# A minibinder against fungal glutaredoxin: design review

The binder covers a mixed surface on fungal glutaredoxin, made up of a cluster of basic side chains, a tryptophan and proline loop, an exposed phenylalanine and an aspartate. The starting design, an 86-residue minibinder, meets it with its third and fourth helices.

Target sequence: MFRPHMMLRSGLAGARRMLSTEMKSALDSAVSSAPVVLFMKGTPEQPQCGFSRNTIQILGYQGVDPKKFAAYNVLEDPELRNGIKEYSSWPTIPQLYINKEFIGGHDIVVSMSESGELADLLEKEDVLVEE

Starting binder: QSFRDAALRLLREALRYLDGEVDSEELERFYEEAASEEGIPEEKRRFFSSIYRLAASREKFRADRDDVLQIKEEFEELIEFLERNQ

Structure prediction before any mutation:
Amino acid sequence: MFRPHMMLRSGLAGARRMLSTEMKSALDSAVSSAPVVLFMKGTPEQPQCGFSRNTIQILGYQGVDPKKFAAYNVLEDPELRNGIKEYSSWPTIPQLYINKEFIGGHDIVVSMSESGELADLLEKEDVLVEE
Amino acid sequence: QSFRDAALRLLREALRYLDGEVDSEELERFYEEAASEEGIPEEKRRFFSSIYRLAASREKFRADRDDVLQIKEEFEELIEFLERNQ
């Protein structure tokens, strides 16, 4: 339930917010559901777009522990699909979160993978499978 | 609202670029204009750079047709979302 705490400045224009209080709370819960969270088109077993498929493949190659990973299929909920874009200020799917922090979409994940930054981050956050 | 209007202008120009109606130099000018817009929170400026980078990647990587269509679909849906939530 949205808290009707009267904030004079936030109500000035009567403008419609893109992200409801209920949706923000749901997204906060989703990004907290695992150390590594991916919002994607389809599922890890059946990705529904090339970008989501490539992102899943990169995470698998890097060795992300399946027990520390959760995926959300935005095709099941159009409000989720658009809500996560406002939540992250990122206009496309997929979207990767690590320990509640938005990391980026497909292009960022690819760039970080190529530079080694993704591997460093995943190791630092202790989300890789143990050898 | 300045963010919403700038985002819509950039999204529409990006779609024209993906359709081959404008060149990369024109798309870059729209991006730079959006990125210089005053009063936009730093976190929201990420929308502009990501839209530009995603559209421009078509030339860099010879994106296949399905990749281009998927980017267009996301931009079209975001346009509808922004227009609907005035």

Every structure and binding effect here is computed, not measured. Each step changes the parent sequence, meaning the best binder so far.

## Step 1: Trp75 and Tyr78

The binder takes tryptophan in place of Phe75, which grazes target Thr92, and tyrosine in place of Leu78, which rests on target Pro91. The variant is predicted to bind far more tightly and becomes the parent sequence.

The pose shifts, with Trp75 meeting target Pro91 and Tyr78 spanning target Lys85, Ser89, Trp90 and Pro91. Larger rings probably cover this loop better, though the step does not separate their contributions.

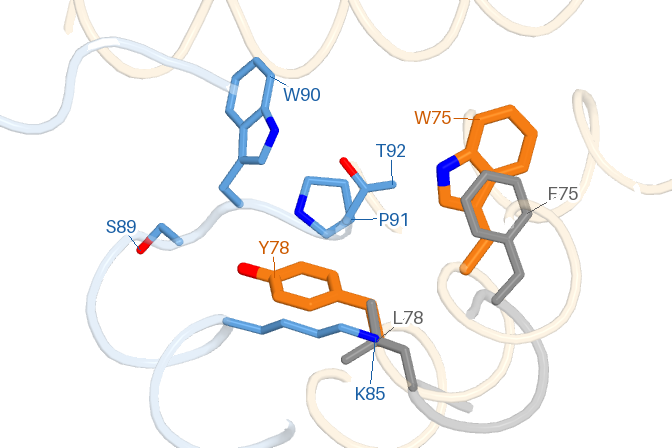
Leu78 to tyrosine and Phe75 to tryptophan, with old side chains gray, new ones orange, and target Lys85 and Ser89 through Thr92 blue. Throughout, dashed lines are the polar contacts of just the one model drawn; the discussion ignores those that don't recur across predictions.

## Step 2: Asp74

Aspartate goes in place of Glu74, which forms salt bridges with target Lys41 and Arg81. The predicted effect is stronger binding, and the change is carried forward.

Asp74 keeps both bridges and a hydrogen bond to the target's Ile93 backbone, and adds a bridge to target Lys85. The shorter acid seems to sit better within the basic cluster.

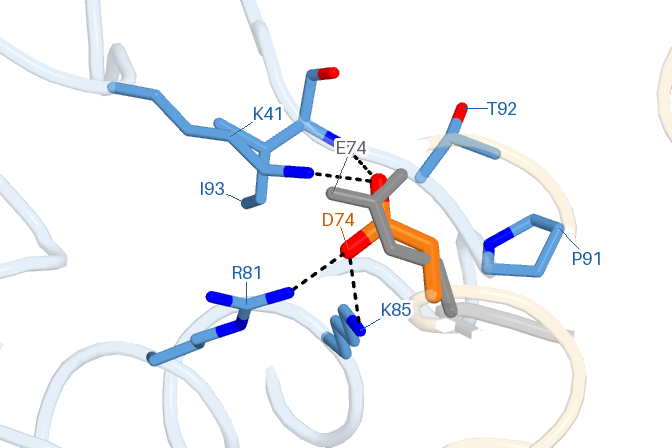
Glu74 to aspartate, among target Lys41, Arg81, Lys85 and Ile93.

## Step 3: Gln53, Asn74, Val77 and Ile81

This step puts glutamine in place of Arg53, asparagine in place of Asp74, valine in place of Glu77 and isoleucine in place of Phe81. On the target, the arginine pairs with Asp107, the acids with the basic cluster, and the ring touches Glu86. If these changes are introduced, binding is expected to weaken greatly, so the parent sequence stands.

No reliable pose emerges. Losing several salt bridges at once is a plausible cause.

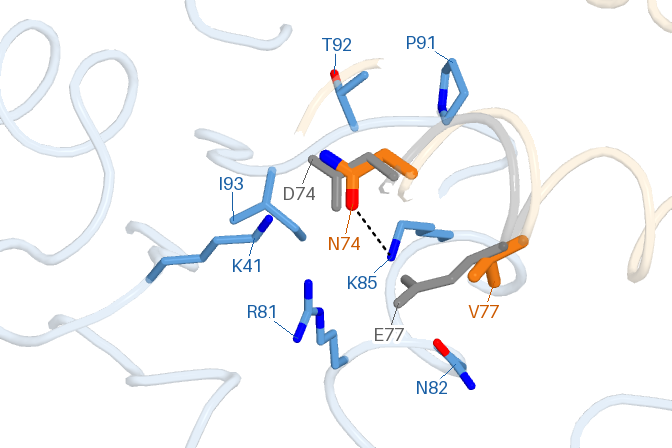
Asp74 to asparagine and Glu77 to valine, near target Lys41, Arg81 and Lys85.

## Step 4: Asp77 and Ile81

Aspartate goes in place of Glu77, which bridges target Arg81 and Lys85, and isoleucine in place of Phe81, which touches target Glu86. Predicted affinity is roughly maintained, and the parent sequence stays.

Asp77 holds both bridges, while Ile81 meets target Asn82 and Glu86. Charge appears to matter more than length at position 77.

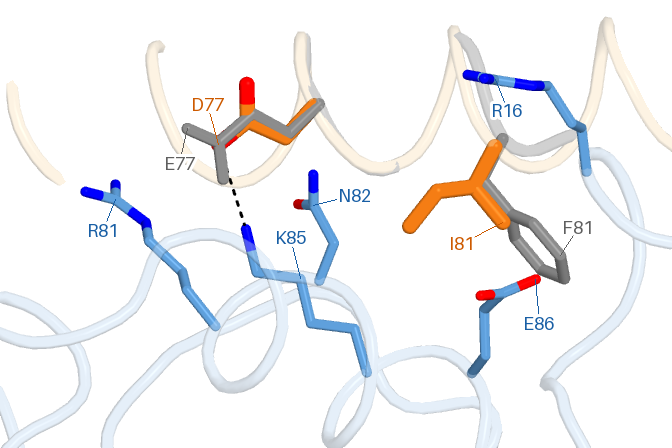
Glu77 to aspartate and Phe81 to isoleucine, beside target Arg81, Asn82, Lys85 and Glu86.

## Step 5: Gly71 and Phe74

The binder takes glycine in place of Ile71, which leans on target Phe51, and phenylalanine in place of Asp74, the acid within the basic cluster. With these changes, it is predicted to bind far less avidly, and both are dropped.

Its placement is uncertain. Phenylalanine cannot form salt bridges, and glycine may cost both packing and helix stability.

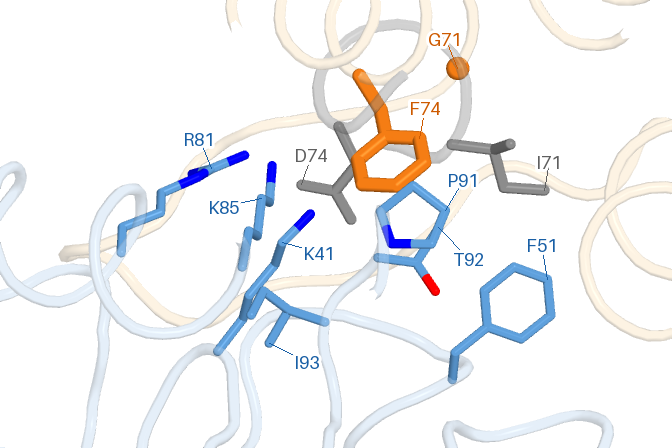
Asp74 to phenylalanine and Ile71 to glycine, overlaid on the earlier pose near target Lys41, Phe51, Arg81 and Lys85.

## Step 6: Leu78 and Tyr85

Leucine goes in place of Tyr78, which covers the target's Pro91 loop, and tyrosine in place of Asn85, which brushes target Arg17 and Met18. The expectation is that this pair weakens binding sharply, and it is set aside.

Binder Tyr85 gains contacts from target Arg16 to Met18, but Leu78 reaches only target Pro91. The new contacts probably cannot offset the lost loop coverage, although neither change is isolated.

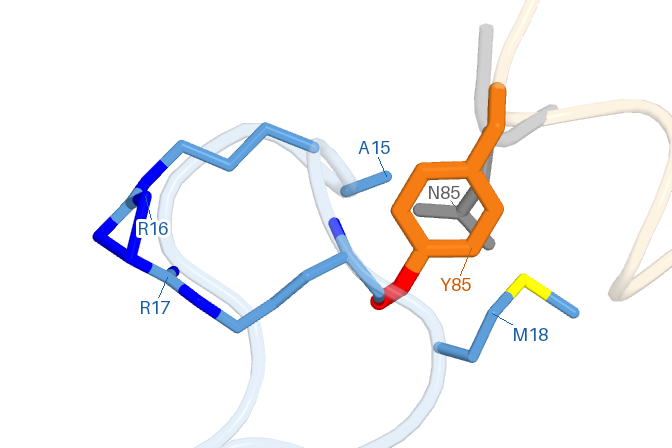
Asn85 to tyrosine beside target Ala15 through Met18, with the old binder overlaid on the new pose.

## Step 7: Met54

Methionine goes in place of Leu54, which lies against target Asp107. Predicted binding is on par with the parent sequence, which is retained.

Met54 also reaches target Phe51, but that extra nonpolar contact apparently adds little alone.

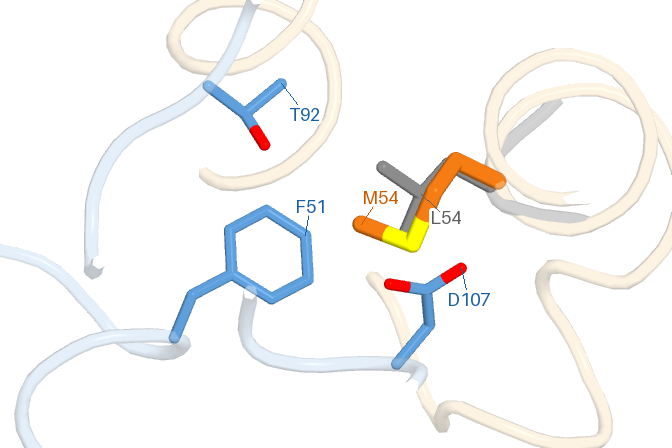
Leu54 to methionine, with target Phe51, Thr92 and Asp107.

## Step 8: Gln73

This step puts glutamine in place of Glu73, a salt bridge partner of target Arg81. The modelled effect is to leave binding about as it is, and the change is not adopted.

Gln73 scarcely reaches the arginine. The bridge may be dispensable because binder Asp74 and Glu77 already engage that residue.

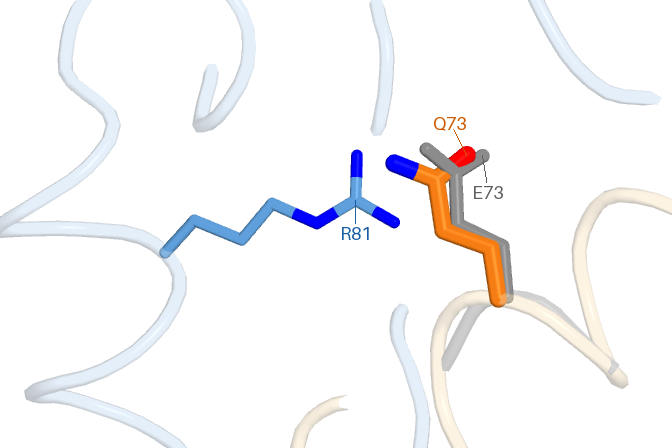
Glu73 to glutamine, beside target Arg81.

## Step 9: Ala70 and Gln78

Alanine goes in place of Gln70, which hydrogen-bonds to target Lys41 and touches target Cys49, and glutamine in place of Tyr78, the ring on the loop. If both are introduced, binding is predicted to weaken, so neither is kept.

Ala70 nearly loses both partners, and Gln78 keeps target Lys85 and Pro91 but gives up Ser89 and Trp90. Either loss could explain the decline.

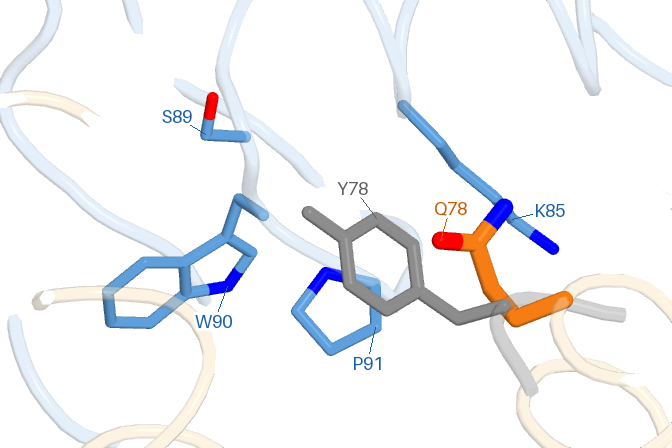
Tyr78 to glutamine, against target Lys85, Ser89, Trp90 and Pro91.

## Step 10: Leu47, Gln74, Gln77 and Asp84

The changes are leucine in place of Phe47, glutamine in place of both Asp74 and Glu77, and aspartate in place of Arg84. On the target, the ring touches Trp90 and Pro91, the acids engage the basic cluster, and the arginine lies near the like-charged Arg16. Computed affinity falls steeply, and the parent sequence stands.

There is no dependable pose. Neutralizing both acids likely outweighs any relief of repulsion at position 84.

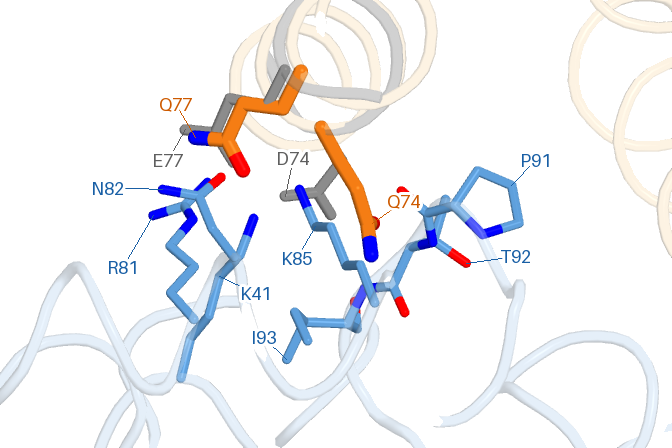
Asp74 and Glu77 to glutamine, overlaid on the earlier pose near target Lys41, Arg81 and Lys85.

## Step 11: Thr2, Met54, His70 and Asp77

The binder takes threonine in place of Ser2, methionine in place of Leu54, histidine in place of Gln70 and aspartate in place of Glu77. The serine has no stable contact, while the others meet, respectively, target Asp107, the Lys41 and Cys49 patch, and the basic cluster. With these changes, the binder is expected to bind more avidly, and all four enter the parent sequence.

His70 lies against target Lys41 and Cys49, hydrogen-bonding to the lysine and, newly, to the target's Gln48 backbone. It is the likeliest contributor, since Thr2 makes no lasting contact and Met54 and Asp77 appear in earlier neutral variants, but it is never tested alone.

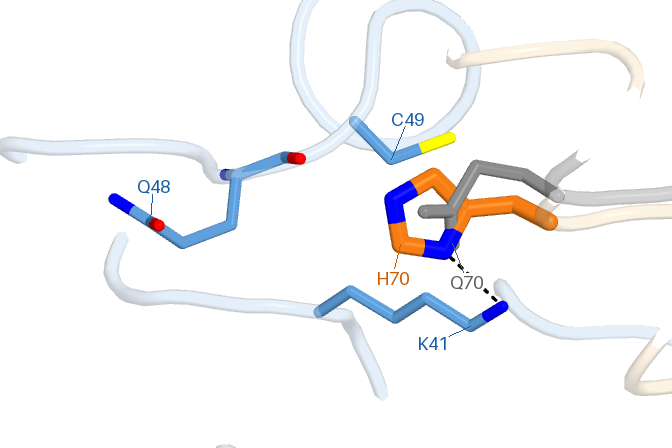
Gln70 to histidine, with target Lys41, Gln48 and Cys49.

## Step 12: Lys47, Pro50, Pro67 and His78

This step puts lysine in place of Phe47, proline in place of both Ser50 and Asp67, and histidine in place of Tyr78. On the target, both rings touch Pro91, the serine meets Trp90 and Asp107, and the aspartate meets Gly50 and Phe51. The prediction is that this set weakens binding severely, and it is discarded.

The binder cannot be placed with confidence. The prolines may disrupt both contacting helices, compounding any lost ring packing.

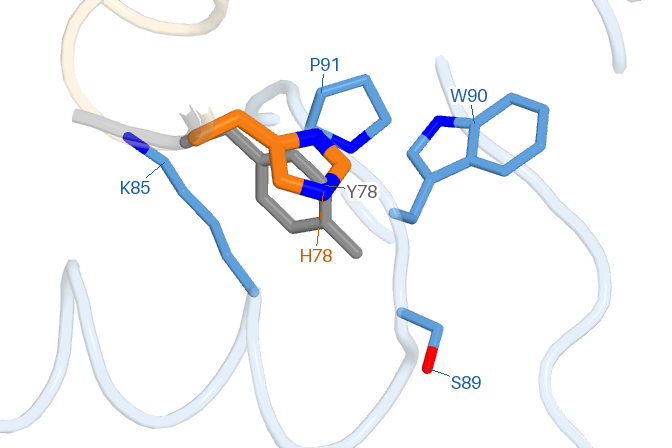
Tyr78 to histidine, overlaid on the earlier pose beside target Lys85, Ser89, Trp90 and Pro91.

## Step 13: Trp57 and Val67

Tryptophan goes in place of Ser57 and valine in place of Asp67. Both old residues touch target Phe51, and the aspartate hydrogen-bonds to the target's Gly50 backbone. Predicted binding is looser than for the parent sequence, which stays.

Val67 loses that bond. Trp57 reaches target His106, Asp107 and Val110, just the contacts that binder Phe61 loses, so it may merely displace another ring.

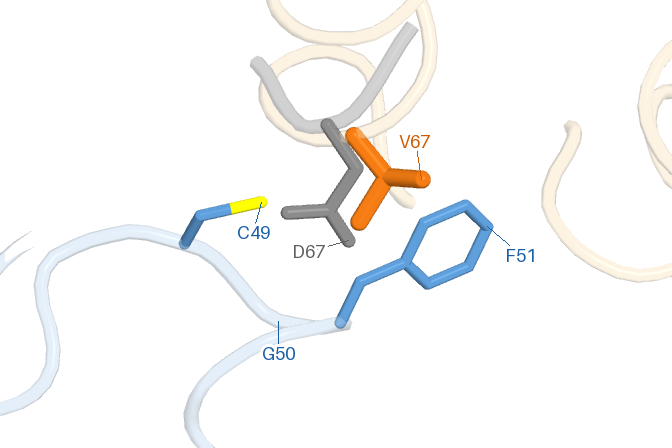
Asp67 to valine, beside target Cys49, Gly50 and Phe51.

## Step 14: Met46, Lys50, Ser61 and Ser67

The changes are methionine in place of Arg46, lysine in place of Ser50, and serine in place of both Phe61 and Asp67. Binder Arg46, Ser50 and Asp67 hydrogen-bond to target Ile103, Asp107 and Gly50 respectively, and Phe61 covers target His106, Asp107 and Val110. The computed effect is much weaker binding, and none is kept.

The pose moves, those bonds vanish, and Met46 and Ser61 make no stable contact. The cost is probably shared among several changes.

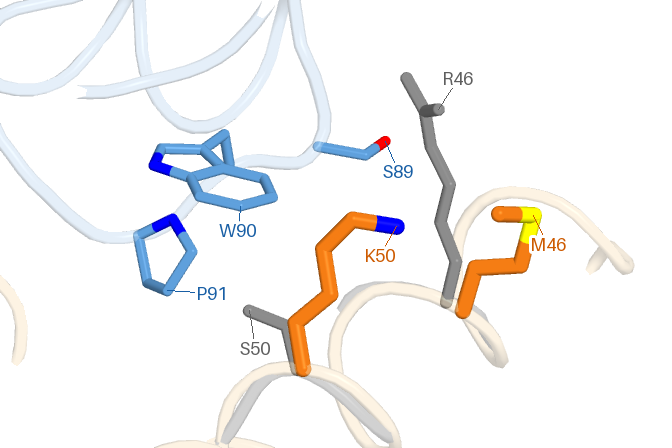
Ser50 to lysine and Arg46 to methionine near target Ser89, Trp90 and Pro91, with the old binder overlaid on the new pose.

## Step 15: Ser63, Arg73, Trp78 and Tyr81

The binder takes serine in place of Ala63, arginine in place of Glu73, tryptophan in place of Tyr78 and tyrosine in place of Phe81. Their target partners are, in order, Phe51, Arg81, the Pro91 loop and Glu86. If these changes are made, binding is predicted to weaken greatly, so the parent sequence stands.

Trp78 and Tyr81 keep their contacts and add hydrogen bonds, which does not explain the drop. Likelier causes are Arg73 repelling target Arg81 and Ser63 leaving target Phe51.

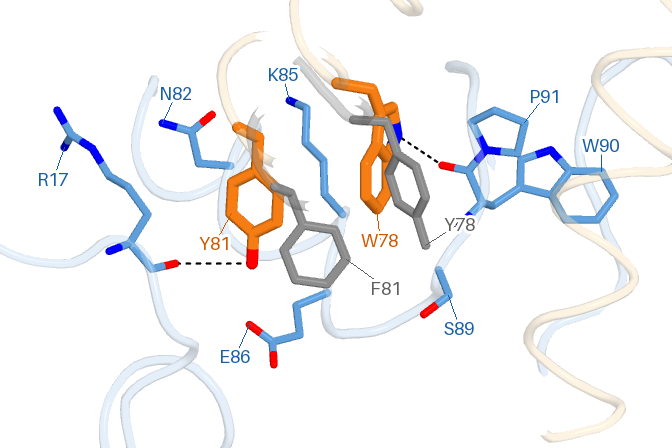
Tyr78 to tryptophan and Phe81 to tyrosine, near target Lys85, Glu86, Trp90 and Pro91.

## Step 16: Phe75 and Ala80

Phenylalanine goes in place of Trp75, which rests on target Pro91, and alanine in place of Glu80, which has no regular target partner. Predicted affinity holds about level, and the parent sequence is retained.

Phe75 touches target Thr92 instead, and Ala80 stays clear. Tolerance of this reversal suggests that Tyr78 supplies most of the gain in step 1.

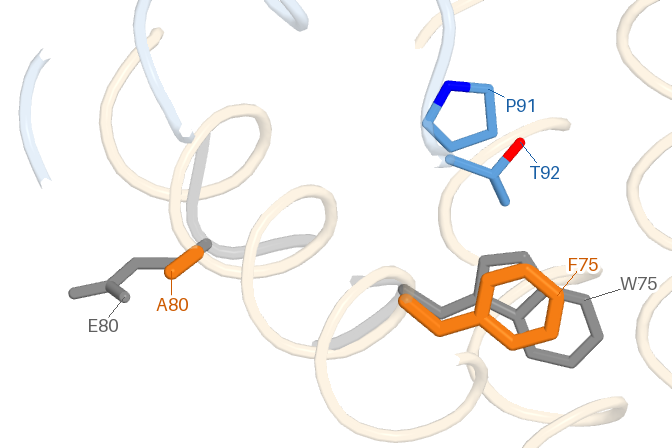
Trp75 to phenylalanine and Glu80 to alanine, with target Pro91 and Thr92.

## Step 17: Leu35

Leucine goes in place of Ala35, a second-helix residue without lasting target contact. With it, the binder is expected to bind much as before, and the change is not adopted.

Leu35 also stays off the interface, which probably explains the result.

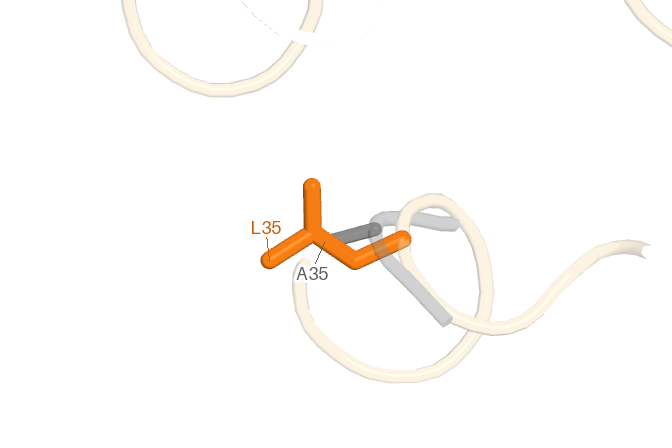
Ala35 to leucine, with no target residue near enough to draw.

## The resulting design

The best design comes from step 11 and is predicted to bind far better than the start, in a confidently modelled pose. It carries Thr2, Met54, His70, Asp74, Trp75, Asp77 and Tyr78.

Final binder: QTFRDAALRLLREALRYLDGEVDSEELERFYEEAASEEGIPEEKRRFFSSIYRMAASREKFRADRDDVLHIKEDWEDYIEFLERNQ

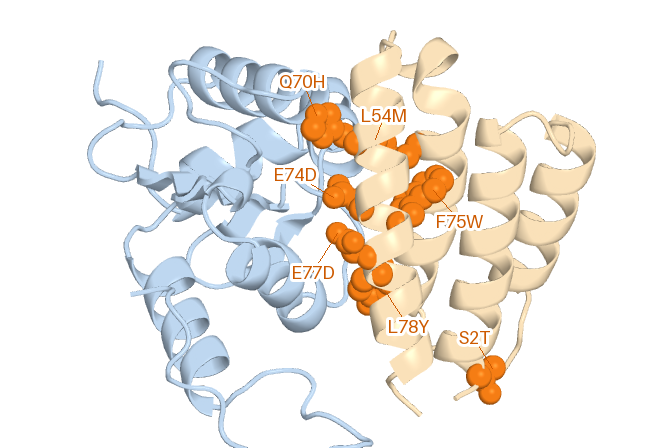
The final complex, with the target pale blue, the binder pale orange and side chains that differ from the start as orange spheres.

## What this target wants

The predictions favor acids facing target Lys41, Arg81 and Lys85. The clearest evidence is for aspartate at binder position 74, while either acid serves at 77. They also favor tyrosine at 78 across the target's Pro91 loop and, less certainly, histidine at 70 beside target Lys41. Position 75 accepts phenylalanine or tryptophan, and 54 leucine or methionine. Binder Arg46, Ser50 and Asp67 supply hydrogen bonds, Arg53 a salt bridge, and Phe47, Phe61 and Ile71 nonpolar packing, though none is tested alone.

Judging from combined changes, the predictions disfavor neutralizing the central acids, placing a positive charge near target Arg81, shrinking the side chain at 78, and putting proline or glycine into the contacting helices.